# Side-chain replacements in a minibinder against a MADF domain

A surface that mixes hydrocarbon with charge poses a chemical problem: a binder has to cover the nonpolar groups without leaving the charged ones cut off from both water and partners. The target here, a MADF domain-containing protein from Neoptera, presented such a surface along its helices. All structures and outcomes below were predicted by computation, and none was measured in an assay.

Target sequence, possibly one domain of the protein: MTQRLWLAEFIELYRNEPCLWQNKSKEYHDRERKSAAYKVLLEKIKEIDSTATIDTVKNKINTLRCTFKKEVLKVKSSQRSGSGKDDIYIPKLWYYDLLQFLTDQEVPRSSRSNISKDDEETNDVSK

Starting minibinder, 87 residues: SEEERLIAKYRKKLREKLAELVNLNQPREKFEKRAARLYKLLAKVKKRLGKNPEARHMIKMYHLLAAIFAEEYAEEQKKKAAEAQNQ

The binder faced the target with its first and third helices. Each mutant was made from the running best and compared with it, and replacements were carried forward only when the mutant ranked higher.

## 1. V22L

Binder Val22, on helix 1, rested against target Met1 and Thr2. With leucine there, the mutant ranked lower than the start. It could not be placed reliably on the target, so crowding by the longer side chain was only a possibility.

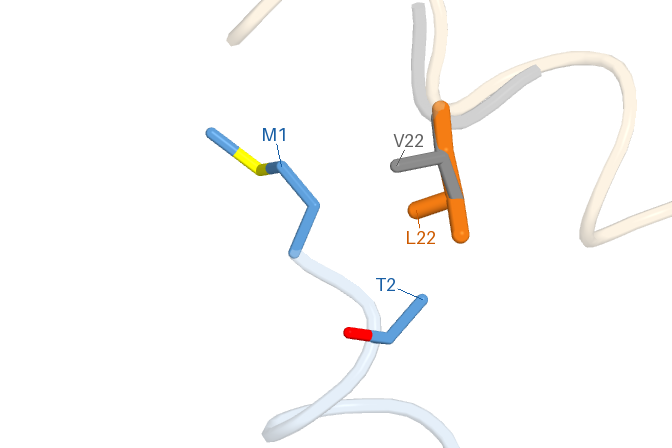
V22L laid onto the earlier pose, with the old side chain gray, the new one orange, and target Met1 and Thr2 blue. Here and below, any dashes link polar atoms that lie close in one sampled model; the text counts only contacts that most of the models share.

## 2. L64P and I68M

On binder helix 3, Leu64 touched target Leu98, and Ile68 touched target Arg4 and Trp94. The paired replacements were expected to hurt. No dependable complex emerged. Proline lacks the backbone hydrogen-bond donor that a helix needs and may have distorted this one, although its effect was not separated from that of methionine.

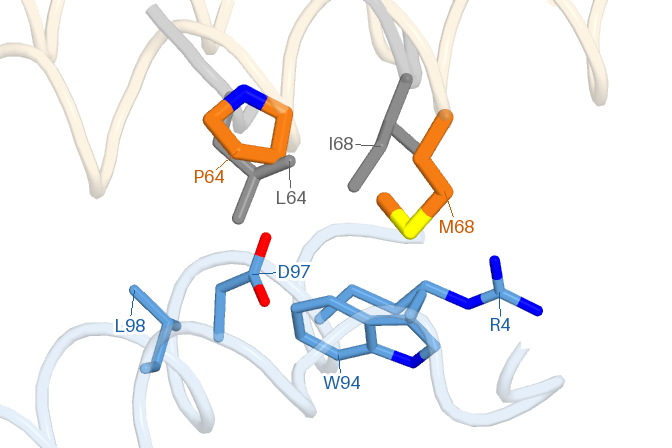
L64P and I68M with target Arg4, Trp94, Asp97 and Leu98.

## 3. R15Y

Binder Arg15, on helix 1, lay against target Leu5 and formed a salt bridge with Glu9, close to the target's positive Lys44. The tyrosine mutant ranked lower. Its position was uncertain, but a neutral ring cannot form that salt bridge, which offered a plausible reason.

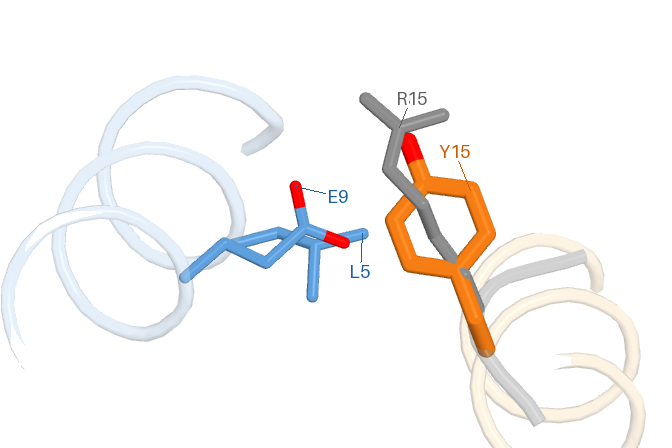
R15Y with target Leu5 and Glu9.

## 4. K60Q and F69V

On binder helix 3, Lys60 had no consistent partner, and Phe69 only grazed target Arg4. This mutant ranked higher and became the running best.

Gln60 now met target Asp97 and Leu98, and Val69 met target Met1. Binder His57 gained a hydrogen bond to the Leu98 backbone, and binder Leu64 reached target Trp94, while helix 1 lost some packing against target Glu9 and Thr2. Closer seating of helix 3 may have explained the gain, though neither replacement could be credited alone.

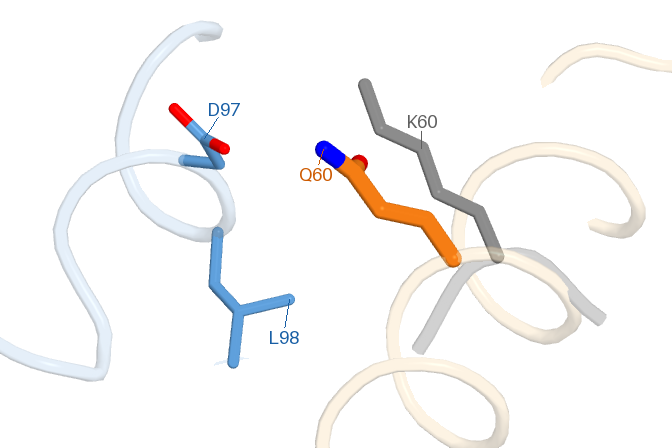
K60Q with target Asp97 and Leu98.

## 5. Y62Q and V69I

Binder Tyr62, on helix 3, now only brushed target Glu9, while binder Val69 sat against Met1. Replacing both was expected to hurt badly. The model gave no trustworthy arrangement, and the modest earlier contacts did not explain so large a drop.

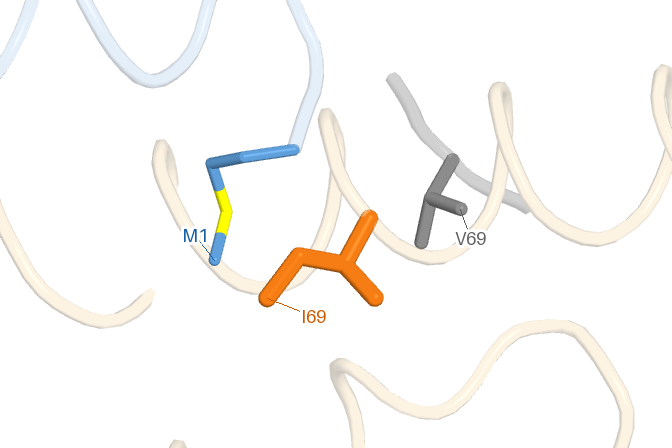
V69I with target Met1.

## 6. R15K and M61K

Binder Arg15 paired with target Glu9, and Met61 on helix 3 nestled among target Ala8, Glu9, Glu12 and Leu98. The double lysine mutant ranked far lower. Its placement was unresolved. Burying a charge beside Ala8 and Leu98 may have been costly, as may losing arginine's broad hydrogen-bonding group.

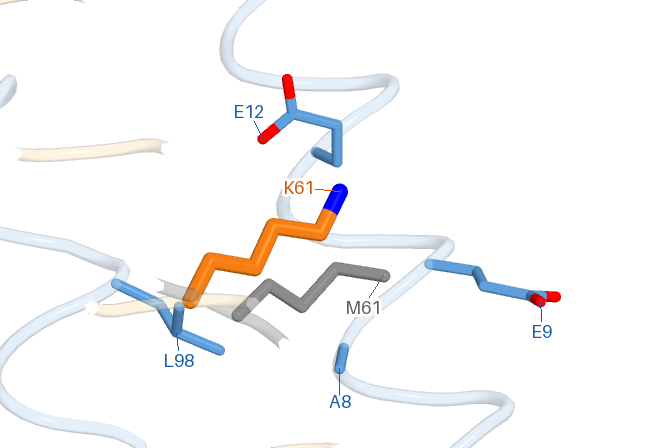
M61K with target Ala8, Glu9, Glu12 and Leu98.

## 7. Q60N

Binder Gln60 lay against target Asp97 and Leu98. Shortening it by one methylene was expected to hurt. Asn60 held no lasting contact, and binder His57 lost its hydrogen bond to the Leu98 backbone. Although binder Glu54 gained a salt bridge with target Arg15, the amide apparently needed glutamine's reach.

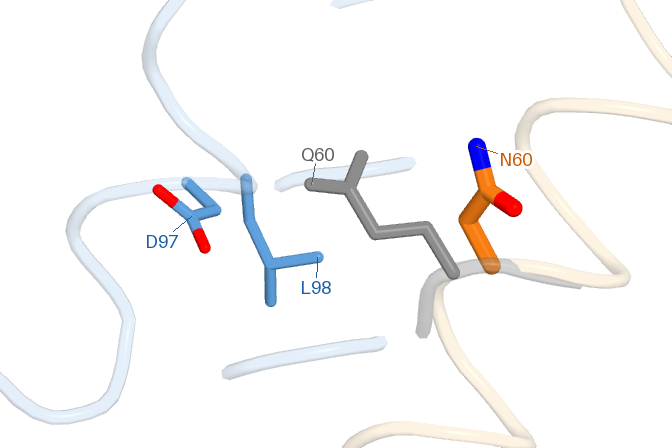
Q60N with target Asp97 and Leu98.

## 8. E54K and E72D

At opposite ends of the helix 3 contact face, binder Glu54 skimmed target Arg15 and Asn16, and binder Glu72 skimmed Met1. The mutant ranked higher, and both replacements entered the running best.

Lys54 settled against target Asn16, while Asp72 stayed marginal. The added contact, or removal of a negative charge near target Glu12, may have helped, but the two replacements were not tested separately.

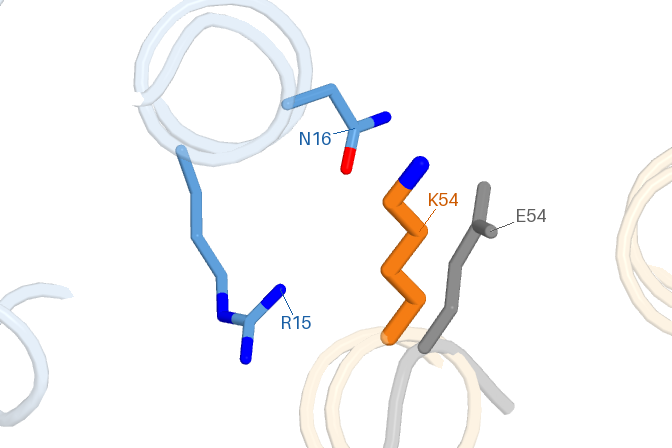
E54K with target Arg15 and Asn16.

## 9. R15K and H57R

Binder Arg15 bridged to target Glu9, while His57 on helix 3 touched target Glu12, Arg15 and Leu98. This pair ranked far lower.

Lys15 kept the bridge and touched target Leu5, but Arg57 met only the target's Arg15, bringing like charges together. The salt bridge from binder Arg11 to target Glu12 disappeared, along with packing from binder Lys54 to Asn16 and binder Met61 to Glu12. Repulsion probably contributed.

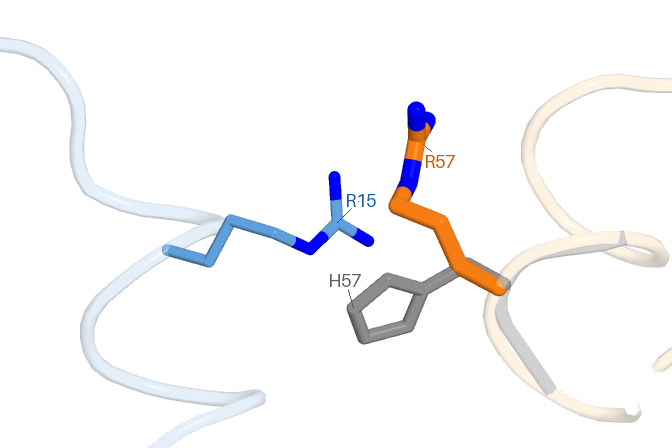
H57R with target Arg15, the old binder laid onto the new pose.

## 10. P53T and M58Q

Early in binder helix 3, Pro53 made glancing contact with target Arg15, as Met58 did with target Glu12. The replacements were expected to hurt substantially. Thr53 had no regular partner and Gln58 remained peripheral, while binder His57 exchanged its packing against Glu12 and Leu98 for a hydrogen bond to target Arg15. The harm may therefore have been indirect.

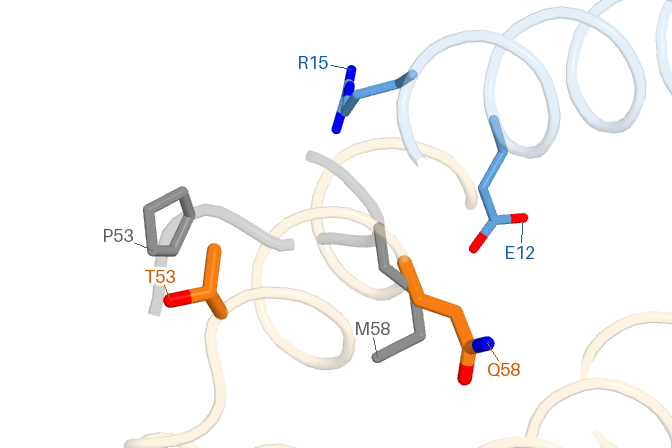
P53T and M58Q with target Glu12 and Arg15.

## 11. R11K

Binder Arg11, on helix 1, formed a salt bridge with target Glu12. Lysine in its place ranked far lower. Lys11 retained the bridge and also lay against Glu12, so the contacts did not explain the loss. Arginine's ability to engage both oxygens of a carboxylate was one possible difference.

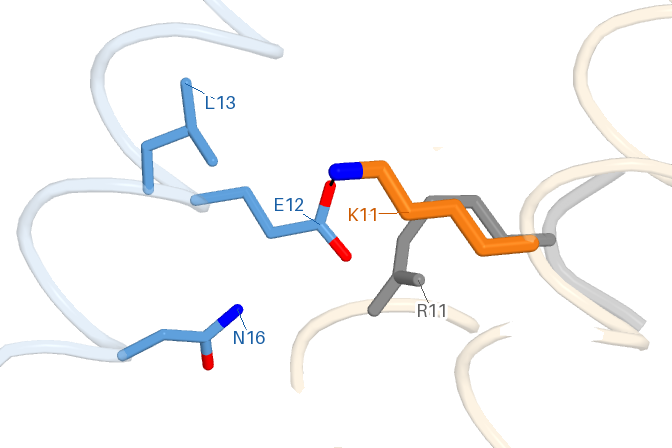
R11K with target Glu12, Leu13 and Asn16.

## 12. H57I

Binder His57 sat among target Glu12, Arg15 and Leu98. Isoleucine was expected to hurt considerably. Ile57 kept only target Arg15, and binder Leu64, Leu65 and Ile68 lost contact with target Trp94, Leu5 and Met1, respectively. New polar contacts from binder Gln60 and Asp72 did not compensate. Exchanging a flat, polar ring for a branched hydrocarbon seemed to loosen packing along helix 3.

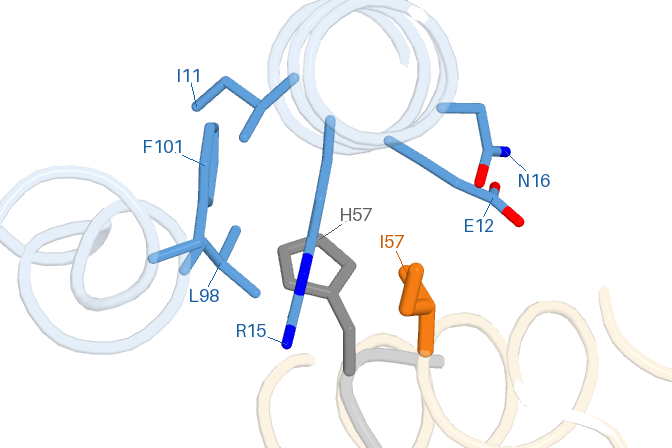
H57I with nearby target residues, including Glu12, Arg15 and Leu98.

## 13. M61K and L65Y

In the middle of the helix 3 face, binder Met61 touched target Ala8, Glu12 and Leu98, and binder Leu65 touched target Arg4, Leu5 and Ala8. The mutant ranked far below the running best.

The binder shifted, with Lys61 bridging to Glu12 and Tyr65 resting on Leu5 and Ala8. Binder Glu71 and Asp72 paired with target Arg4, but binder Arg11 and Arg15 lost their salt bridges. Added charge and bulk at the center likely displaced the helices.

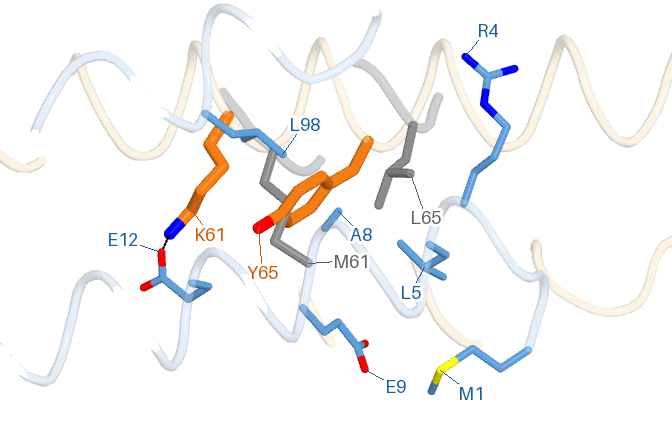
M61K and L65Y with target residues including Arg4, Leu5, Ala8, Glu12 and Leu98.

## 14. K54Y

Binder Lys54 leaned on target Asn16. Tyrosine there was expected to hurt. Tyr54 touched both Arg15 and Asn16 of the target, so broader contact was not enough. Lysine's positive charge may have suited this edge better than an aromatic ring.

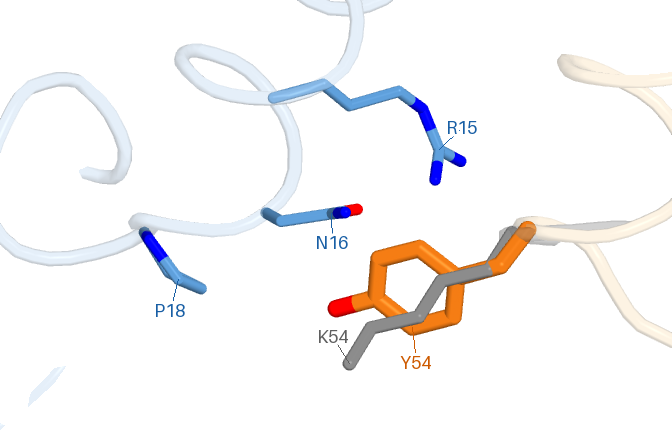
K54Y with target Arg15, Asn16 and Pro18.

## 15. R15K and L65I

Binder Arg15 paired with target Glu9, and binder Leu65 covered target Arg4, Leu5 and Ala8. Together, the replacements ranked far lower. Lys15 preserved the pairing but lay near target Lys44, Ile65 lost Arg4, and binder His57 lost target Glu12 and Leu98. Either altered charge geometry or branching closer to the backbone could have been responsible.

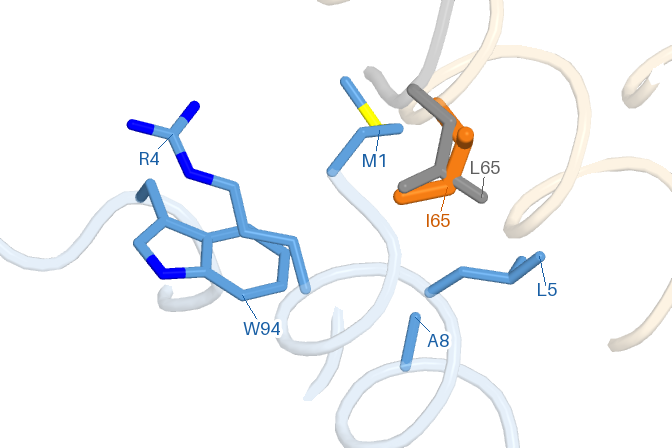
L65I with target Met1, Arg4, Leu5, Ala8 and Trp94.

## 16. R11E and R15K

Binder Arg11 and Arg15 formed salt bridges with target Glu12 and Glu9, respectively. Changing both was expected to hurt severely. No credible binding geometry resulted. Glu11 would have faced an acid with another acid, making repulsion a likely contributor.

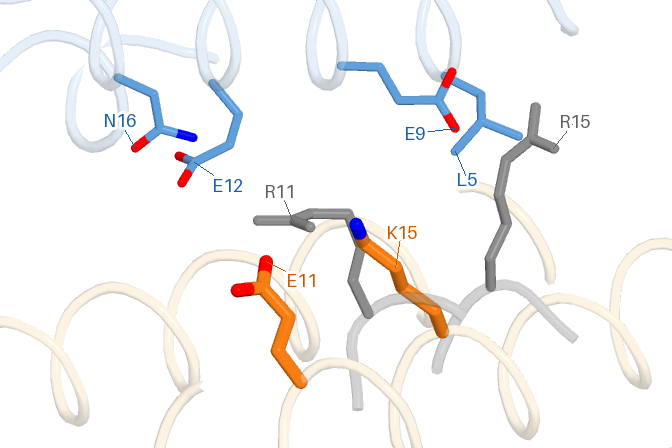
R11E and R15K with target Leu5, Glu9, Glu12 and Asn16.

## 17. L18F

Binder Leu18, on helix 1, scarcely reached target Leu5. The phenylalanine mutant ranked far higher and became the running best. Phe18 lay against both Met1 and Leu5 of the target, and binder Arg15 added packing against Glu9. The larger ring probably filled a nonpolar gap that leucine had left open.

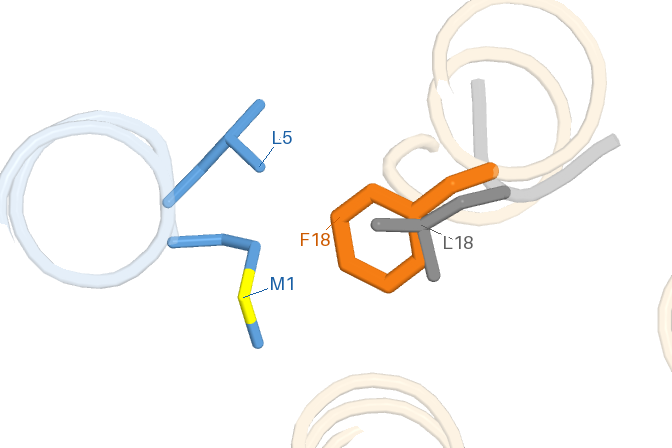
L18F with target Met1 and Leu5.

## 18. R15K and V22A

Binder Arg15 lay along target Glu9 and bridged to it, while binder Val22 touched target Met1. This combination ranked far lower. Lys15 kept the bridge without the packing, and Ala22 hardly reached Met1. Binder Arg11 and Met61 also lost packing against target Glu12 and Glu9, respectively. The smaller side chains may together have left a looser fit.

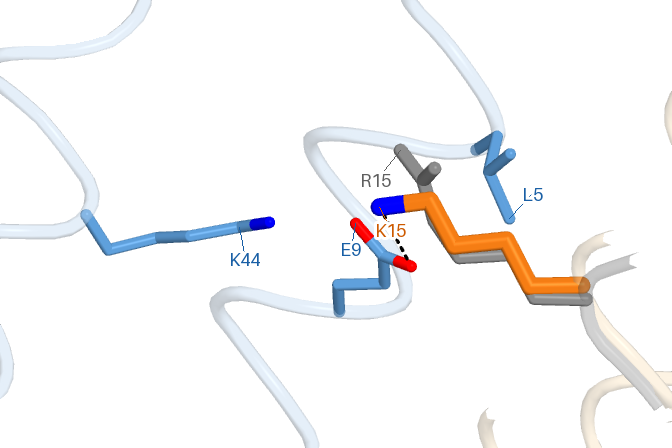
R15K with target Leu5, Glu9 and Lys44.

## 19. K54W and L65M

Binder Lys54 contacted target Asn16, and binder Leu65 contacted target Arg4, Leu5 and Ala8. The pair was expected to hurt greatly. The complex was too uncertain to assign contacts or a cause, although earlier mutants that gave up Lys54 or Leu65 had also ranked lower.

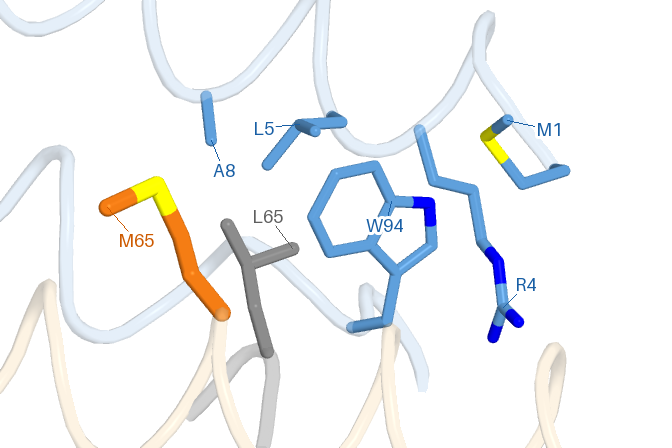
L65M with target Met1, Arg4, Leu5, Ala8 and Trp94.

## The final design and what the predictions favored

Mutant 17 was the overall best. It carried L18F, E54K, K60Q, F69V and E72D, ranked far higher than the start, and had a confidently predicted interface.

Final sequence: SEEERLIAKYRKKLREKFAELVNLNQPREKFEKRAARLYKLLAKVKKRLGKNPKARHMIQMYHLLAAIVAEDYAEEQKKKAAEAQNQ

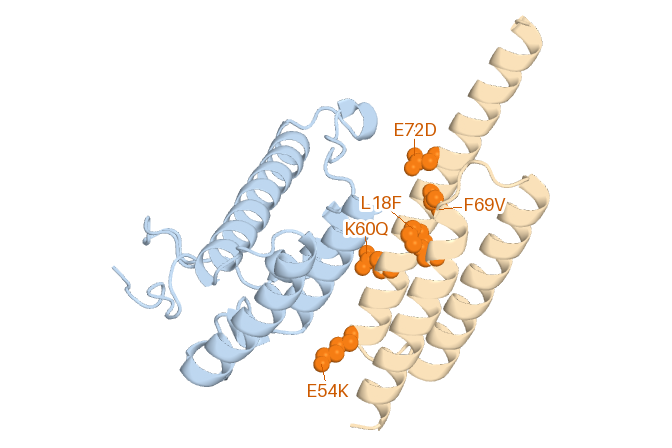
The whole final complex, with the target pale blue, the binder pale orange, and side chains that differ from the start as orange spheres.

The predictions favored a nonpolar center. Binder Phe18, Val22, Ile68 and Val69 surrounded target Met1, with the aromatic ring at position 18 giving the clearest individual gain. Binder Met61, Leu64 and Leu65 extended this face over target Leu5, Ala8, Trp94 and Leu98.

Around that center, they favored arginines at binder positions 11 and 15, opposite target Glu12 and Glu9. Lysine fell short on its own at position 11, and every mutant with Lys15 ranked far lower, though each carried a second replacement. The polar edge did best with lysine at 54, histidine at 57, and glutamine at 60 to reach target Leu98.

The predictions argued against proline within helix 3, charge at position 61, a positive group at 57 facing target Arg15, and an acid at 11, although these warnings all came from paired replacements. Overall, they favored side chains that matched the site in length and shape as well as charge, filling nonpolar gaps while preserving both arginine salt bridges.